Mutating a minibinder against a Burkholderiales transglycosylase SLT domain-containing protein

The target, which may be a single domain of this protein, has the sequence: MLEAVAIDLAQRASVAEVRSSPGAAAQPAWYRPVTAQCLVEEAGRQRLELVKLLAVMKAEGGRVGMFSRNTDGSYDIGPMQVNTIHLPELAKLFNRSAGEVARLMAYDGCFNVAVGAWLLRKRTNEADGDFWYGIGRYHSKTPVHSTRYILRVHSVMQDIVKKSLADDAKARTVTYAGAAAPEQQGQ

The starting binder, 65 residues long, is: MTDEEVLKKLKFFAKNPGFAKSVVDAMEEKLKKVAKKRPVTSKDRKEIFKEVLREVFGDPVDKFL

The site is mostly helical. One stretch of the target presents P143, V144, T147, R148, L151 and H154, while W132, Y133 and the loop residue D130 lie nearby. The binder's first helix meets target L151 and H154, its second runs past D130, Y133, P143, V144 and T147, and its third reaches T147, R148 and L151.

All structures and outcomes here are computed, and none has been confirmed by experiment. Each step mutates the working design, meaning the best so far, and is compared with it.

The first step is K9F, in the binder's first helix, and computed binding goes down. The lysine rests against target L151, whereas the phenylalanine variant cannot be placed reliably on the target. A ring might seem a natural partner for leucine, and the contacts do not explain the loss. K9 stays.

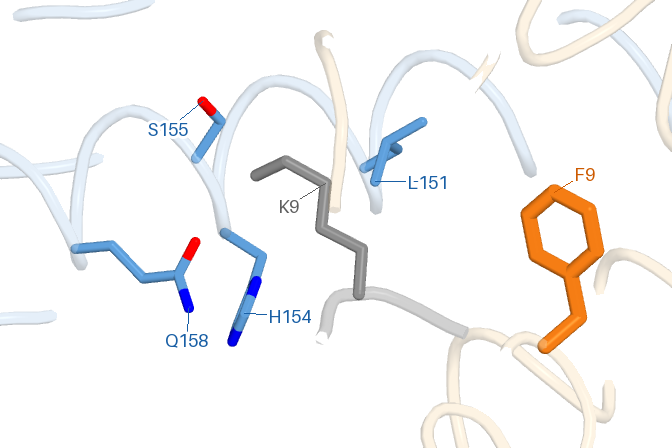
K9F laid onto the earlier design's pose, with the old side chain gray, the new one orange, and target L151, H154, S155 and Q158 blue. Here and below, any dashes link polar atoms that lie close in one sampled model; some don't hold up in repeat predictions, and the text doesn't count them.

With F12M/F13M, also in the first helix, predicted binding is stronger. Binder F12 lies against target H154 and F13 has no steady partner. Afterwards M12 reaches Q158, M13 covers L151 and H154, and binder S22 gains a hydrogen bond to the backbone of target T147. Flexible methionines may fit this helical surface better than rigid rings, though neither can be credited alone. Both enter the working design.

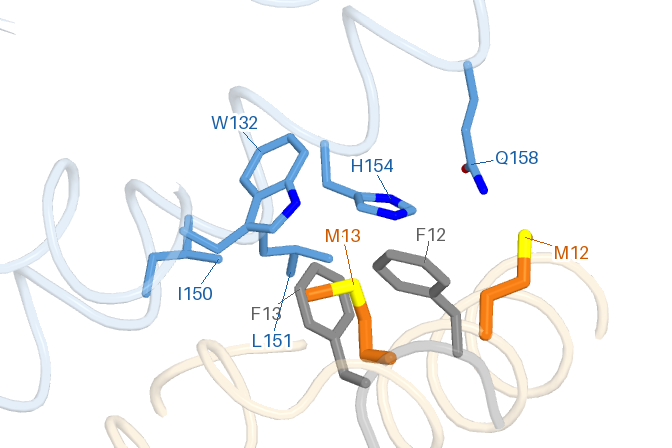
F12M/F13M with target W132, I150, L151, H154 and Q158.

E55F/F57L, in the third helix, is predicted to be very harmful. Binder E55 touches target V144 and makes a backbone hydrogen bond with R148, while F57 leans on L151. The variant has no dependable placement. Losing a negative charge near R148 or shrinking the side chain at L151 could be responsible, and the pair is dropped.

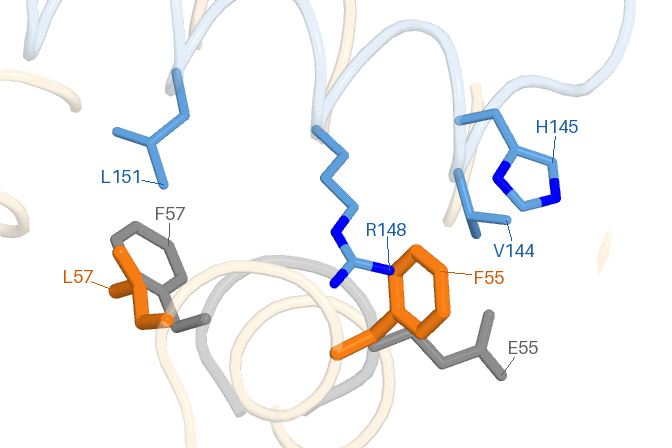
E55F/F57L with target V144, H145, R148 and L151.

Next comes S22F/G58D, and computed binding falls sharply. Binder S22, in the second helix, hydrogen bonds to target T147, while the loop residue G58 has no regular contact. The variant's position on the target is uncertain. Replacing a small hydroxyl side chain with a bulky ring is a plausible cause, but G58D may contribute. Neither is kept.

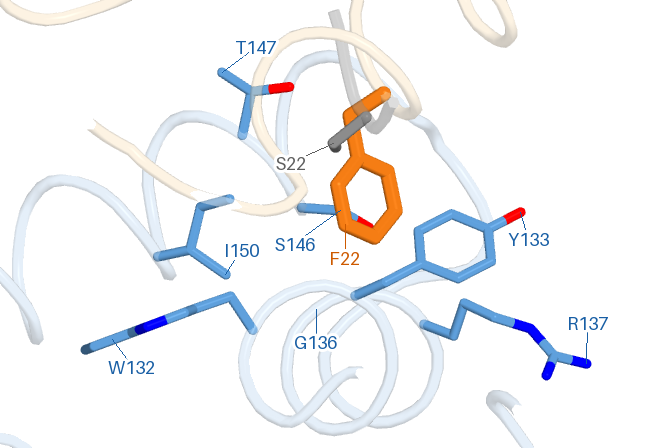
S22F among target residues including Y133, S146, T147 and I150.

K21R, in the second helix, is expected to give a stronger binder. Lysine and arginine both lie against target Y133, so the partner and the charge are unchanged. Arginine's flat guanidinium group may simply sit better on an aromatic ring. R21 is carried forward.

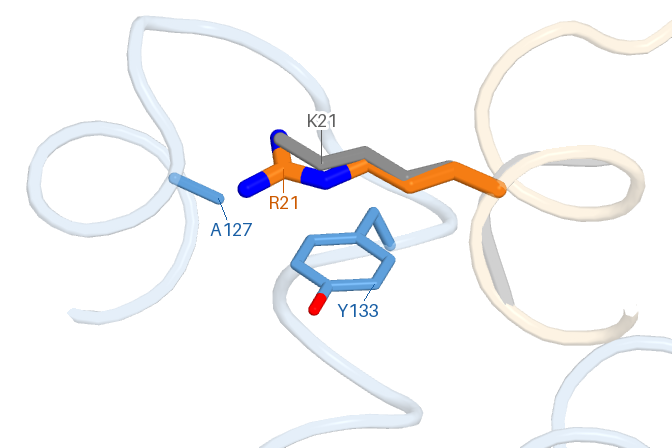
K21R with target A127 and Y133.

After L10M, in the first helix, predicted binding is much weaker. Binder L10 has no lasting contact with the target, yet the variant cannot be positioned with confidence. The contacts offer no explanation, although the leucine might support the binder's own fold. L10 is retained.

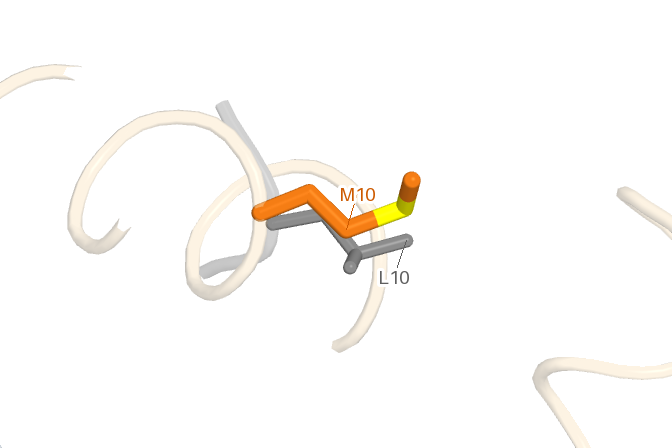
L10M laid onto the earlier design's pose, with no target residue close enough to draw.

E55N, in the third helix, sends computed binding far down. Asparagine keeps the contact with target V144 and the backbone hydrogen bond with R148, and binder R21 even gains a salt bridge to target D130. With the contacts preserved, one inference is that glutamate's charge or reach matters near the positive R148. The working design keeps E55.

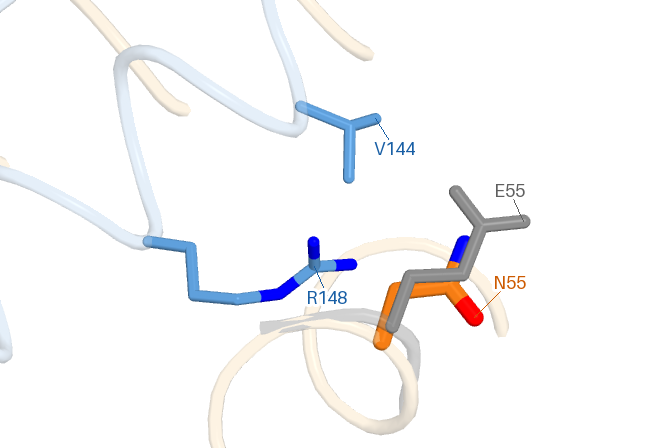
E55N with target V144 and R148.

The second-helix pair D25N/E29R is expected to make a much weaker binder. Binder D25 touches and hydrogen bonds to target Y133, and E29 rests on P143. No reliable arrangement emerges for the variant. The mutations replace acidic side chains with a neutral and a positive one, which may upset the interface or the helix itself, but their effects cannot be separated. Both are discarded.

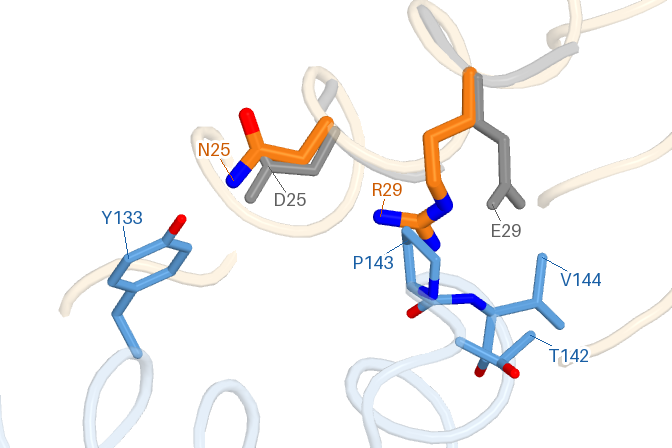
D25N/E29R laid onto the earlier design's pose, with target Y133, T142, P143 and V144.

For A26R/E55W, predicted binding is far weaker. Binder A26, in the second helix, tucks against target P143 and V144, and E55 meets V144 and R148. Where the variant sits is unclear. Arginine may be too large for the alanine's space, and tryptophan removes the charge at 55, so either could be the cause. The working design is unchanged.

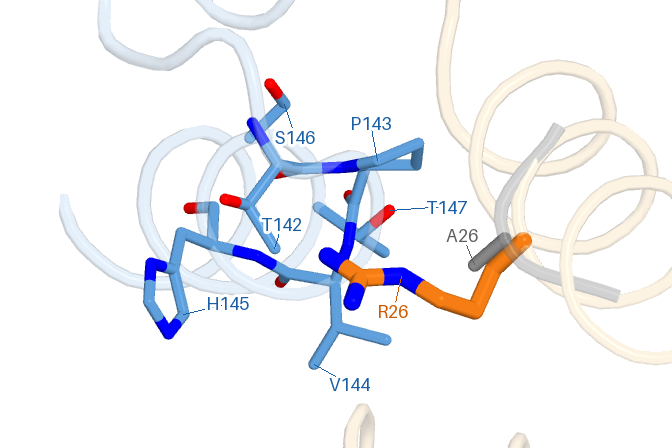
A26R with target residues T142 through T147.

V24A, in the second helix, is predicted to be helpful. Neither valine nor alanine touches the target consistently, but binder K9 regains the contact with target L151 that it has in the starting design. The effect is presumably indirect, perhaps a small change in how the binder's helices settle together. A24 joins the working design.

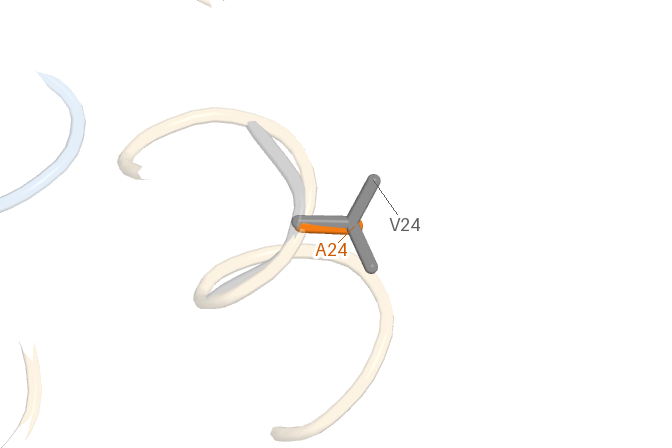
V24A, with no target residue near enough to be shown.

With S22T/E55D, computed binding drops steeply. Binder T22 still touches target Y133 and T147, keeps a hydrogen bond to T147 and also reaches I150, but serine's backbone hydrogen bond with T147 is gone. D55 stays on target V144 and loses the backbone hydrogen bond with R148. Elsewhere, binder A26 leaves V144 and R21 gains a salt bridge to target D130. Both mutations conserve chemistry, which suggests that exact geometry matters at one position or both. Neither is adopted.

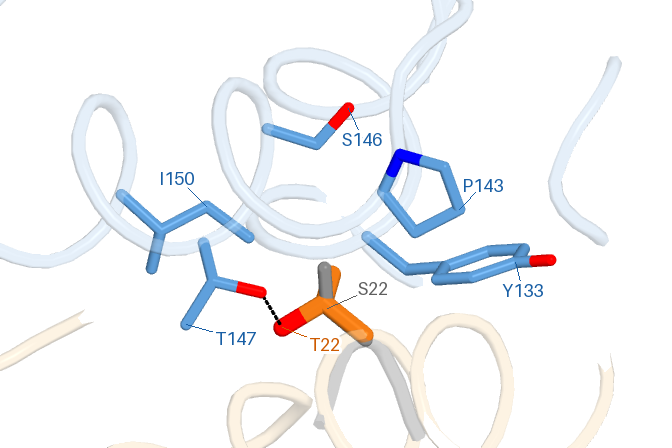
S22T with target Y133, P143, S146, T147 and I150.

K9H/F19Y is predicted to be strongly harmful. Binder K9 touches target L151 and hydrogen bonds to S155, while histidine finds no steady partner. In the second helix, Y19 keeps phenylalanine's contacts with target T147 and I150 and adds L151. Meanwhile binder M12 loses target Q158, and M13 loses L151 and H154. The first helix appears to disengage, through either mutation or both, and the pair is set aside.

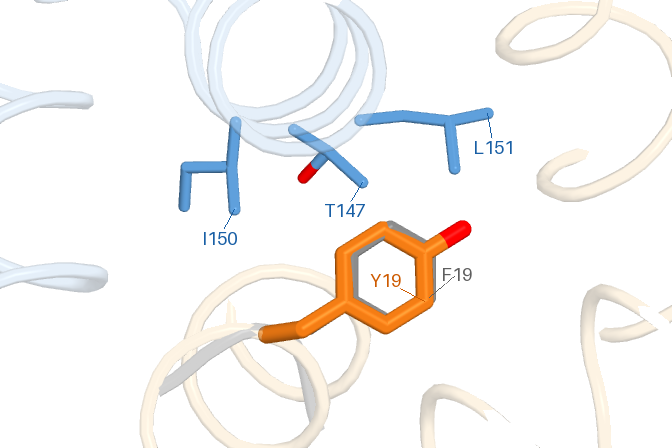
F19Y with target T147, I150 and L151.

F19V on its own makes predicted binding much weaker. Valine touches target I150 and L151 but gives up T147, and binder M12 and M13 lose the same contacts as in the previous step. Here position 19 alone is responsible. Phenylalanine may have the shape needed to seat the neighbouring first helix, a reading that also fits the tyrosine variant. F19 remains.

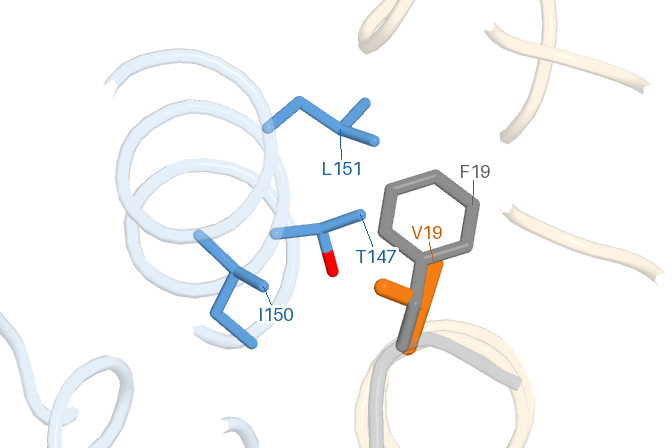
F19V with target T147, I150 and L151.

The S22W variant is expected to be a far weaker binder. Tryptophan spreads over target Y133, G136, R137, P143, S146 and T147 and hydrogen bonds to the Y133 backbone, while binder R21 gains a salt bridge to target D130. However, serine's hydrogen bonds to T147 disappear, as does the backbone hydrogen bond between binder G18 and target D130. A broader footprint apparently cannot replace a close polar fit, in keeping with the other variants at 22. S22 stays.

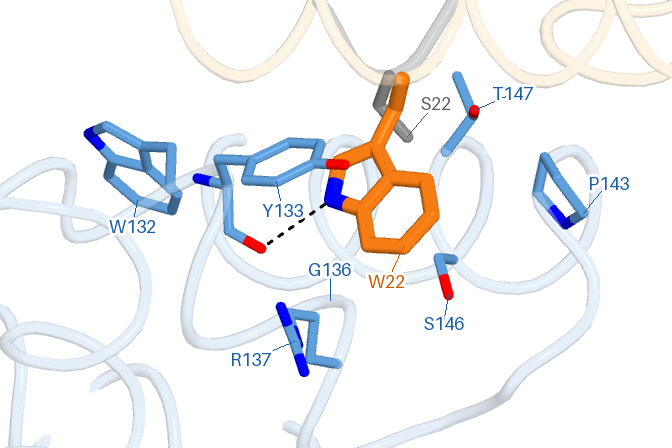
S22W among target residues including Y133, G136, R137, P143 and T147.

Computed binding goes down a long way with A26D. Like alanine, aspartate touches target P143 and V144, and it adds hydrogen bonds to the V144 backbone and to T147. Yet binder G18 loses its bond to target D130, and binder D25 comes off P143. Burying a charge in a snug space probably costs more than the new bonds return. A26 is kept.

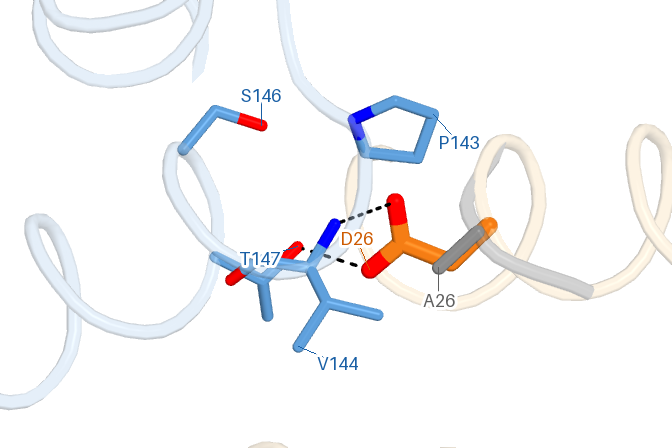
A26D with target P143, V144, S146 and T147.

E29V, in the second helix, is predicted to be harmless, leaving computed binding about the same. Valine rests on target P143 just as glutamate does, suggesting that this contact relies on side-chain carbons more than on charge. With no clear gain, E29 stays.

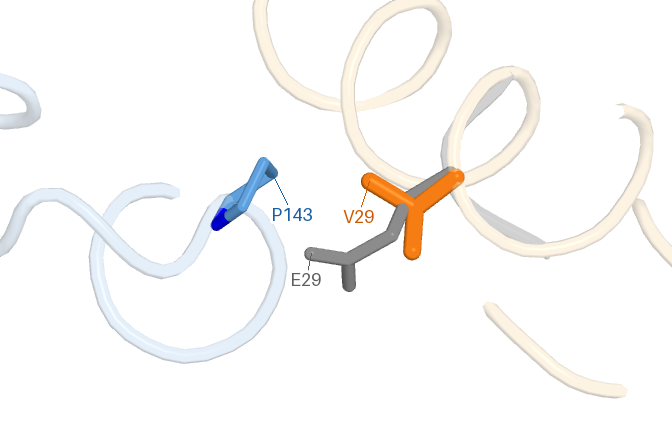
E29V with target P143.

The best design overall carries F12M/F13M/K21R/V24A. Its predicted binding is far stronger than that of the start, and its interface is modelled with confidence.

Its sequence is: MTDEEVLKKLKMMAKNPGFARSVADAMEEKLKKVAKKRPVTSKDRKEIFKEVLREVFGDPVDKFL

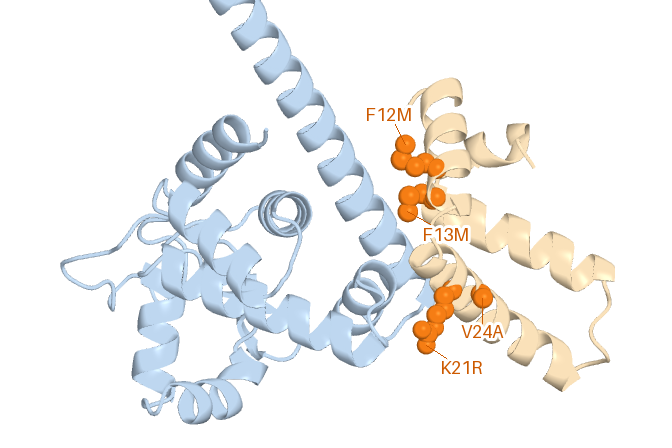
The whole final complex, with the target pale blue, the binder pale orange, and side chains that differ from the start as orange spheres.

Against this target, the predictions favor a close-fitting second helix. That means a small serine at binder position 22 hydrogen bonding to target T147, alanine at 26 against P143 and V144, and phenylalanine at 19 over T147 and I150. Target Y133 is met by binder D25 and by position 21, where arginine is preferred to lysine, while binder G18 bonds to target D130 and binder N16 covers W132. Position 29 tolerates valine, and away from the interface alanine is favored over valine at 24.

On the flanks, the predictions favor the binder's methionine pair at 12 and 13 across target L151, H154 and Q158, lysine at 9 beside L151 and S155, and glutamate at 55 near V144 and R148, with the binder's hydrophobic V56 and F57 around target L151. They argue against bulk at 22, a larger charged residue at 26, and the replacements tried at 9, 10, 19 and 55, though some of these appear only in pairs. Extra contacts are not expected to help when they displace existing hydrogen bonds or loosen the first helix.